Interviewer: The target is a bacterial TfoX C-terminal domain-containing protein: MKPVNDLSQLRNLGAKSAEMLAKVGICTAQDLRQLGAVQAYLRVIESGSKPSLNLLWAIEGALTDRDWRDIAQDEALPLLLAVEDAQKPIS

The starting binder is an antibody Fv: VH: QITLKESGPTLVKPTQTLTLTCTFSGFSLSTGGAVVSWIRQPPGKALEWLALIAPAGFTDNNPSLKSRLTVTKDTSKNQVVLTMTNMDPVDTATYYCARLQSREDGDYWGQGTLVTVSS VL: DIQMTQSPSSLSTSVGDRVTITCRASQGISNKLAWYQQKPGKAPKLLIYEASNLQSGVASRFSGSGSGTDFTFTISSLQPEDVATYFCQQRYRNPPTFGQGTKLEIK

Predicted complex (target, then binder):
Amino acid sequence: MKPVNDLSQLRNLGAKSAEMLAKVGICTAQDLRQLGAVQAYLRVIESGSKPSLNLLWAIEGALTDRDWRDIAQDEALPLLLAVEDAQKPIS
Amino acid sequence: QITLKESGPTLVKPTQTLTLTCTFSGFSLSTGGAVVSWIRQPPGKALEWLALIAPAGFTDNNPSLKSRLTVTKDTSKNQVVLTMTNMDPVDTATYYCARLQSREDGDYWGQGTLVTVSS
Amino acid sequence: DIQMTQSPSSLSTSVGDRVTITCRASQGISNKLAWYQQKPGKAPKLLIYEASNLQSGVASRFSGSGSGTDFTFTISSLQPEDVATYFCQQRYRNPPTFGQGTKLEIK
């Protein structure tokens, strides 16, 4: 594993994606695996960034070693429902 | 308390473009993270998922319908809009808008609107 | 697309009987399967999510089981109000696809 810009070396992730993740404290592949794609994406949104859903697809693909375009094509609905569920207030 | 209602024409001629509107009550599209789907059911046949629109405007369409479908939303009117081009009699169906859920909160479906495509 | 095949396509039975409907996916879908009830002229109603979880407000006589490719929906004791068509739906991959339905009637 390369120590510098670790996230930008993962499949689907480049310098801009790694920068957005680093701004919210997500700096390593282990950080990303611990949070998962849904929580990582939400943390970026909650910080005030305006990422596209390509970031969500890219993170899930990075974690599962799949192209983000395949994630977007095949898993968009279940991931989007998971994001919606995670944003609901606890009652 | 959350309700969805489909509105639009009930009769469309072949080749025309269908526009259907889904209006939400009891829930705000501007503040909620809702994923809204369009689903249709031809008379006596299985349901077919058409498309979705997600927070931040992401959309995804059923590949079998390719570029015939466009989904947009107008958060100021609390509405989601489906546009379907080049209608054909085989597209005759009841069209639903729905907010599908991944867990225990359940789905919210509109009552559906029957769209007949006929000369 | 993932094909969802239900069996049987129709069923006629008596009040109080146990009803079993099966759904088979053309490839593995983990537990990402929903069961719906639809009465004539009405939108579908979600009964079971993630194969086996009963939706809030749904009667306890309804249940689901299975994972992977083979799923079962059960009504432990059929009631008159259960006359409807039942569908499975996979939510594992786009497009989410539905089974063709099982029409349930009372003799």
């Amino acid at each position: 594993m390369k120590p510098v810009n670790d996230l930008s070396q993962l499949r689907n992730l480049g310098a801009k994606s790694a920068e957005m993740l680093a701004k919210v404290g997500i700096c390593t592949a282990q950080d990303l695996r611990q949070l998962g794609a849904v929580q990582a994406y939400l943390r970026v949104i909650e910080s005030g960034s305006k990422p596209s859903l390509n970031l969500l697809w890219a993170i899930e693909g990075a974690l599962t070693d799949r192209d983000w375009r395949d994630i977007a094509q095949d898993e968009a609905l279940p991931l989007l429902l998971a994001v919606e569920d995670a944003q609901k207030p606890i009652s | 308390q959350i309700t969805l209602k489909e509105s639009g024409p009930t009769l469309v001629k072949p080749t025309q473009t269908l526009t259907l509107t889904c209006t939400f009550s009891g829930f705000s599209l501007s503040t909620g993270g809702a994923v809204v789907s369009w689903i249709r059911q031809p008379p006596g046949k299985a349901l077919e998922w058409l498309a979705l629109i997600a927070p931040a405007g992401f959309t995804d369409n059923n590949p079998s319908l390719k570029s015939r479908l466009t989904v947009t939303k107008d958060t100021s009117k609390n509405q989601v809009v489906l546009t379907m081009t080049n209608m054909d009699p085989v597209d005759t169906a009841t069209y639903y808008c729905a907010r599908l859920q991944s867990r225990e909160d359940g789905d919210y479906w509109g009552q559906g609107t029957l769209v007949t495509v006929s000369s | 697309d993932i094909q969802m095949t239900q069996s049987p396509s129709s069923l006629s039975t008596s009040v109080g009987d146990r009803v079993t409907i099966t759904c088979r996916a053309s490839q593995g879908i983990s537990n990402k399967l929903a069961w719906y009830q639809q009465k004539p002229g009405k939108a579908p109603k979600l009964l079971i999510y993630e194969a086996s979880n009963l939706q809030s407000g749904v009667a306890s006589r309804f249940s689901g089981s299975g994972s992977g490719t083979d799923f079962t929906f059960t009504i432990s004791s059929l009631q008159p109000e259960d006359v409807a068509t039942y569908f499975c739906q996979q939510r594992y991959r786009n497009p989410p696809t539905f089974g063709q339905g099982t029409k349930l009637e009372i003799k």

Where do they meet?

Designer: Mostly along the target's helices. I call binder residues heavy or light, numbering sequentially along each chain. Heavy Val35, Leu52, Ala54 and Phe58 cover a hydrophobic patch that includes target Leu53, Trp57, Leu77 and Leu80. Heavy CDR3 forms salt bridges with target Glu84, Asp85 and Lys88, while light CDR3 meets target Asp74. All structures and outcomes here are computed rather than measured.

Interviewer: If the binder carries heavy phenylalanine 58 to aspartate and light arginine 93 to tyrosine, does binding get stronger?

Designer: No, it is predicted to weaken, so the start remains the working design. Heavy Phe58 rests against target Leu53, Trp57, Ala76 and Leu80, and light Arg93 against target Asp74. The variant cannot be placed reliably. Burying a charge in that patch is plausibly costly, but either substitution could be responsible.

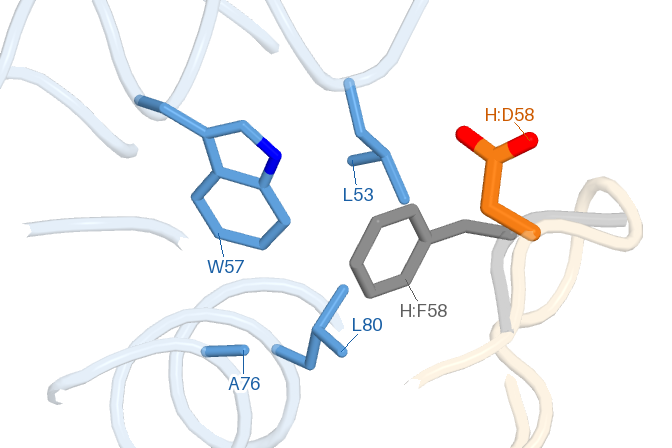
Heavy phenylalanine 58 to aspartate is overlaid on the earlier pose, with the old side chain gray, the new one orange, and target Leu53, Trp57, Ala76 and Leu80 blue. The close-ups each come from a single predicted structure, whose polar contacts are dashed; some don't hold up in repeat predictions, and the text doesn't count them.

Interviewer: Is the binder improved by heavy alanine 56 to aspartate?

Designer: It appears so in the prediction, and this becomes the working design. The alanine, in CDR2, has no consistent contact, whereas aspartate reaches target Leu53. Heavy Phe58 also trades target Leu80 for Ala72, and light Arg93 gains a salt bridge to target Glu75, so the benefit may be partly indirect.

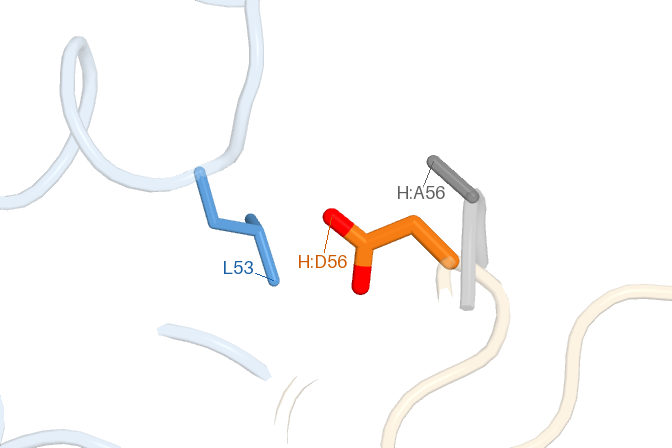
Heavy alanine 56 to aspartate is shown with target Leu53.

Interviewer: Does heavy aspartate 56 to valine make the association less stable?

Designer: Yes, the modelled association is less stable, so aspartate stays. Both side chains lie against target Leu53, but light Asn94 loses a hydrogen bond to the backbone of target Leu77. A greasier residue beside that Leu53 apparently offers no advantage.

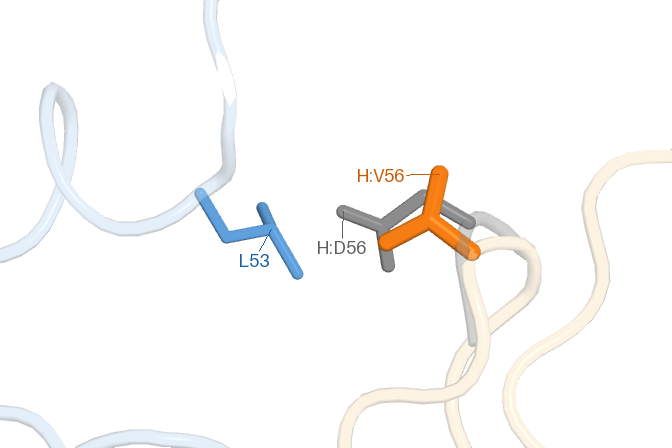
Heavy aspartate 56 to valine is shown with target Leu53.

Interviewer: Is the heavy proline 55 to tyrosine variant going to bind worse?

Designer: No, it is predicted to bind better, and it becomes the working design. Proline makes no lasting contact. Tyrosine leans on target Leu53 and hydrogen-bonds to target Tyr41 and the backbone of target Pro51. A ring tipped with a hydroxyl seems to suit this hydrophobic surface and its polar rim.

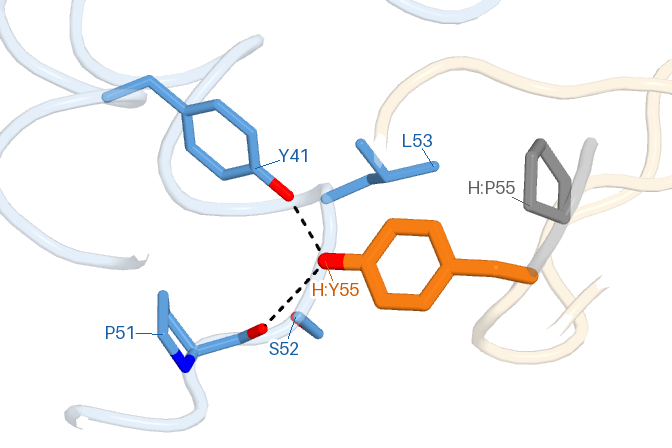
Heavy proline 55 to tyrosine appears with target Tyr41, Pro51, Ser52 and Leu53.

Interviewer: Is it true that heavy tyrosine 55 to valine leaves binding unaffected?

Designer: No, predicted binding drops, so tyrosine stays. Valine still touches target Leu53 but makes neither hydrogen bond. Heavy Asp56 also loses its packing against that leucine, and light Asn94 its bond to target Leu77. Hydrophobic contact alone seems unable to replace the tyrosine.

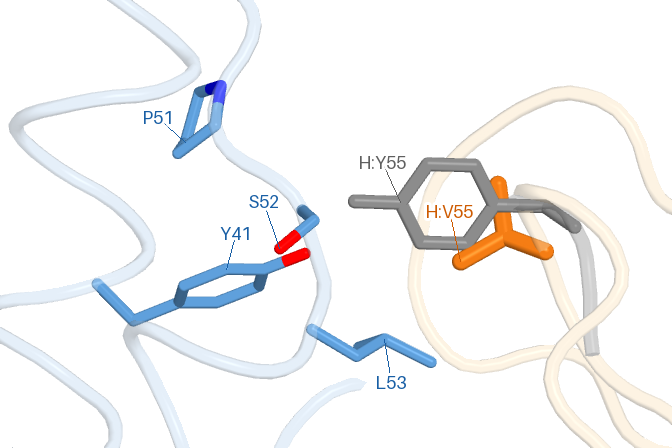
Heavy tyrosine 55 to valine appears with target Tyr41, Pro51, Ser52 and Leu53.

Interviewer: With heavy glycine 33 to tyrosine and light asparagine 94 to leucine, does binding get stronger?

Designer: No, it is expected to weaken greatly, and neither is kept. Heavy Tyr33 reaches target Ile45 and Gln87, where glycine only grazes the surface. Light Leu94 rests on target Leu77 but gives up the asparagine's hydrogen bonds to the backbones of target Asp74 and Leu77. Heavy Tyr55 also loses its bond to target Tyr41. The added bulk may unseat the interface, though the blame cannot be divided.

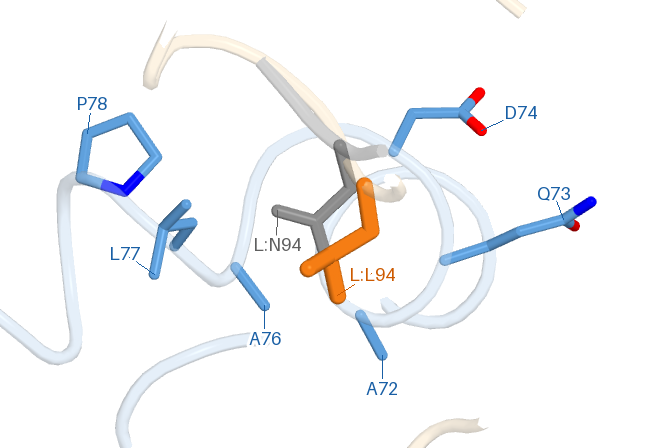
Light asparagine 94 to leucine is drawn with target residues including Asp74 and Leu77.

Interviewer: Is the binder improved by heavy tyrosine 55 to leucine with heavy phenylalanine 58 to leucine?

Designer: It appears not; predicted binding is far worse, and the working design stands. The two rings share target Leu53, with heavy Phe58 also covering target Trp57, Ala72 and Ala76. Leucines may lack the necessary reach, but the variant has no dependable pose to confirm that.

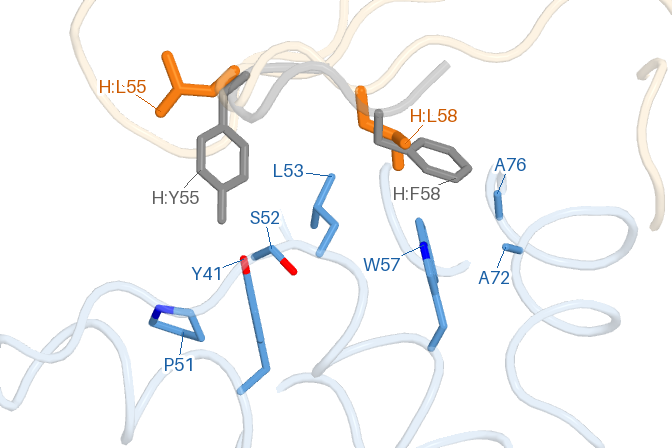
Heavy tyrosine 55 to leucine and phenylalanine 58 to leucine appear with target residues including Tyr41, Leu53 and Trp57.

Interviewer: Does heavy aspartate 56 to glutamate make the association less stable?

Designer: Yes, computed stability falls, so aspartate remains. In the working design it now touches target Ser52 and Leu53 and hydrogen-bonds to the leucine's backbone. Glutamate keeps that bond but loses the leucine packing, and heavy Ser102 and light Asn94 lose contacts too. With the charge unchanged, length probably matters.

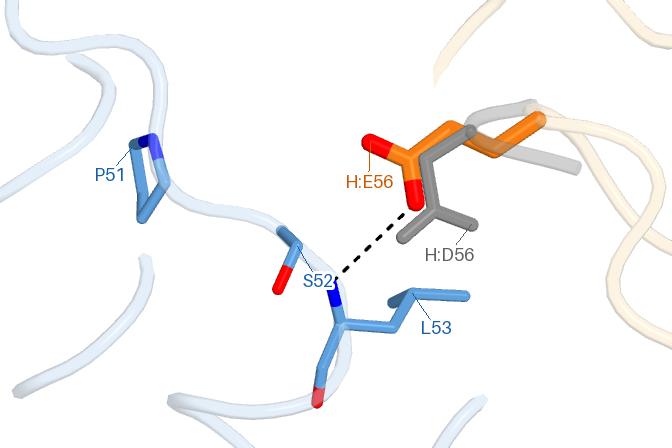
Heavy aspartate 56 to glutamate is shown with target Pro51, Ser52 and Leu53.

Interviewer: Is the heavy arginine 103 to isoleucine variant going to bind worse?

Designer: Yes, far worse by prediction, so arginine is retained. The contacts do not explain it: this CDR3 arginine only skims target Asp85 and Pro89 here, while isoleucine sits against that aspartate. Arginine does form a salt bridge with it in the starting model, so losing the positive charge may be the cost.

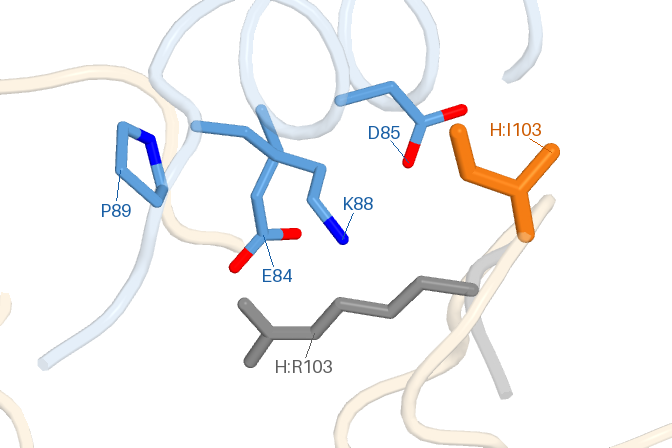
Heavy arginine 103 to isoleucine appears with target Glu84, Asp85, Lys88 and Pro89.

Interviewer: Is it true that heavy aspartate 60 to alanine leaves binding unaffected?

Designer: No, predicted binding rises, and alanine joins the working design. Aspartate merely brushes target Ala72, Gln73 and Ala76, and alanine adds no contact to explain the gain. Removing a negative charge near the target's acidic Asp74 and Glu75 may help.

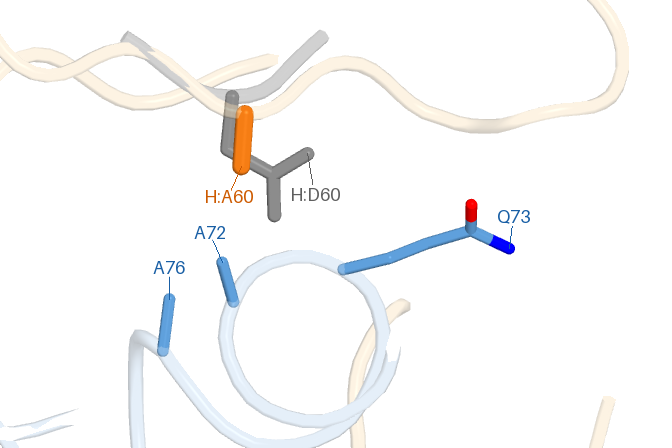
Heavy aspartate 60 to alanine is drawn with target Ala72, Gln73 and Ala76.

Interviewer: If the binder carries heavy glycine 32 to threonine and heavy glutamine 101 to tyrosine, does binding get stronger?

Designer: Yes, it is predicted to strengthen, and both are carried forward. Two glancing contacts become firmer. Heavy Thr32, in CDR1, settles against target Gln87 and hydrogen-bonds to it through its own backbone, while heavy Tyr101 lies against target Glu84. Heavy Tyr55 also gains target Leu80. Neither substitution can take the credit alone.

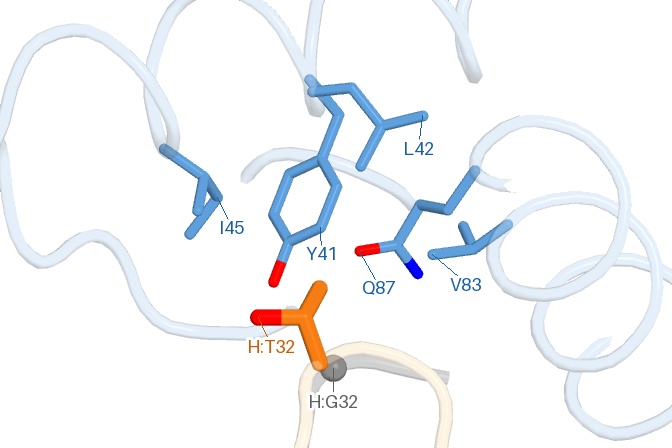
Heavy glycine 32 to threonine appears with target residues including Val83 and Gln87.

Interviewer: Is the binder improved by heavy aspartate 56 to glycine with heavy phenylalanine 58 to tyrosine?

Designer: It appears not; modelled binding worsens sharply, and both are dropped. Glycine loses the hydrogen bond to target Leu53. Tyrosine bonds to the backbone of target Ala72 but leaves that leucine. The binder shifts, separating heavy Thr32 from target Gln87 and breaking heavy Tyr55's bond to target Tyr41. The new contacts apparently cannot compensate.

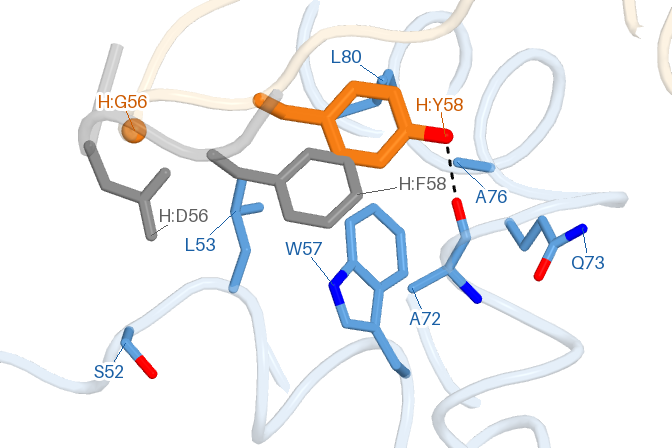
Heavy aspartate 56 to glycine and phenylalanine 58 to tyrosine appear with target residues including Leu53, Trp57 and Ala72.

Interviewer: Do heavy alanine 60 to methionine and light asparagine 94 to valine make the association less stable?

Designer: Yes, much less stable in the prediction, so neither is kept. Methionine reaches target Gln73, where alanine hardly touches the target. Valine preserves the backbone pairing with target Asp74 but loses the hydrogen bond to target Leu77. That suggests the asparagine's amide matters, although methionine's bulk may also hurt.

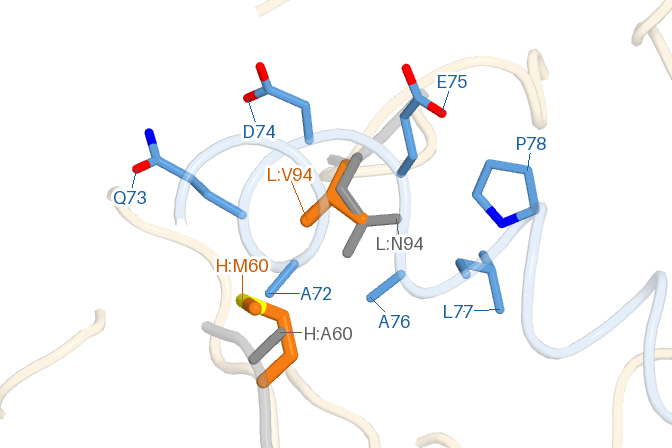
Heavy alanine 60 to methionine and light asparagine 94 to valine appear with target residues including Gln73, Asp74 and Leu77.

Interviewer: Is the variant with heavy threonine 32 to glycine and heavy alanine 34 to glycine going to bind worse?

Designer: Yes, it is expected to bind worse, and the working design is unchanged. Heavy Gly32 loses the hold on target Gln87, heavy Gly34 loses a faint contact with target Glu84, and heavy Tyr55 leaves target Leu80. Three consecutive glycines may also make the loop too flexible.

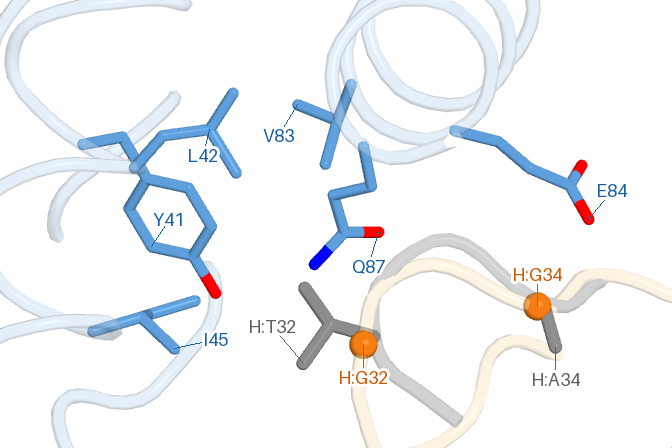
Heavy threonine 32 to glycine and alanine 34 to glycine appear with target residues including Glu84 and Gln87.

Interviewer: Is it true that heavy phenylalanine 58 to glycine with heavy serine 102 to threonine leaves binding unaffected?

Designer: No, computed binding drops, and neither is adopted. Glycine gives up the ring's contacts with target Leu53, Trp57, Ala72 and Ala76, while threonine touches target Leu81 as serine does. The missing ring is the likelier cause, though it is not isolated.

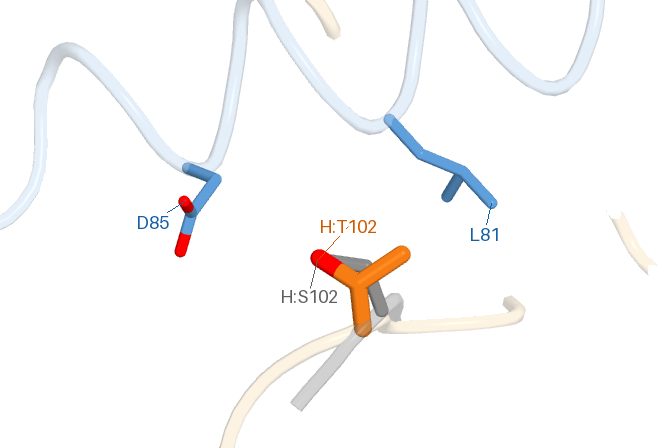
Heavy serine 102 to threonine is shown with target Leu81 and Asp85.

Interviewer: Which design ranks best overall?

Designer: The one carrying heavy Thr32, Tyr55, Asp56, Ala60 and Tyr101, which has a confidently modelled interface and is predicted to bind far better than the start: VH: QITLKESGPTLVKPTQTLTLTCTFSGFSLSTTGAVVSWIRQPPGKALEWLALIAYDGFTANNPSLKSRLTVTKDTSKNQVVLTMTNMDPVDTATYYCARLYSREDGDYWGQGTLVTVSS VL: DIQMTQSPSSLSTSVGDRVTITCRASQGISNKLAWYQQKPGKAPKLLIYEASNLQSGVASRFSGSGSGTDFTFTISSLQPEDVATYFCQQRYRNPPTFGQGTKLEIK

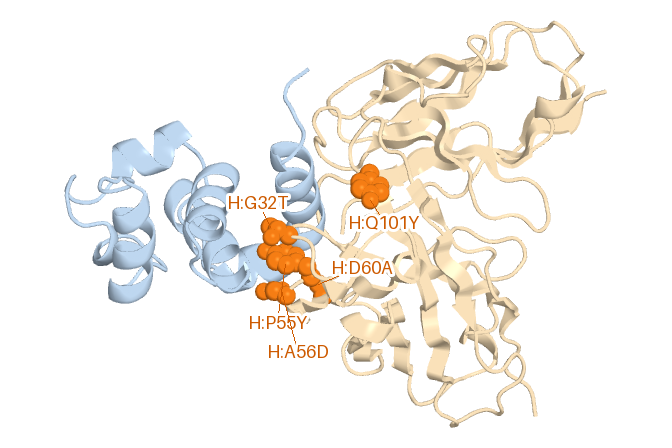
The whole complex shows the target in pale blue, the binder in pale orange, and side chains that differ from the start as orange spheres.

Interviewer: What does this target want from a binder?

Designer: The predictions favor a heavy CDR2 fitted around target Leu53: tyrosine at 55 to reach target Tyr41, a short aspartate at 56 to meet the target's backbone, and probably phenylalanine at 58 against target Trp57. Nearby, heavy 60 does better as a small, neutral alanine. Hydrophobic heavy Val35, Leu52 and Ala54 and light Pro96 cover target Leu77 and Leu80.

They also favor complementary charges, with heavy Arg99, Arg103 and Asp105 facing target Glu84, Asp85 and Lys88, though only heavy Arg103 is varied. Heavy Thr32 and Tyr101 help as a pair, and light Asn94 appears to anchor the target's backbone.

They disfavor valine at heavy 55 or 56, a longer acid at heavy 56, and isoleucine at heavy 103. Paired substitutions also caution against replacing heavy Phe58, making light 94 hydrophobic, or adding glycines to the contact loops.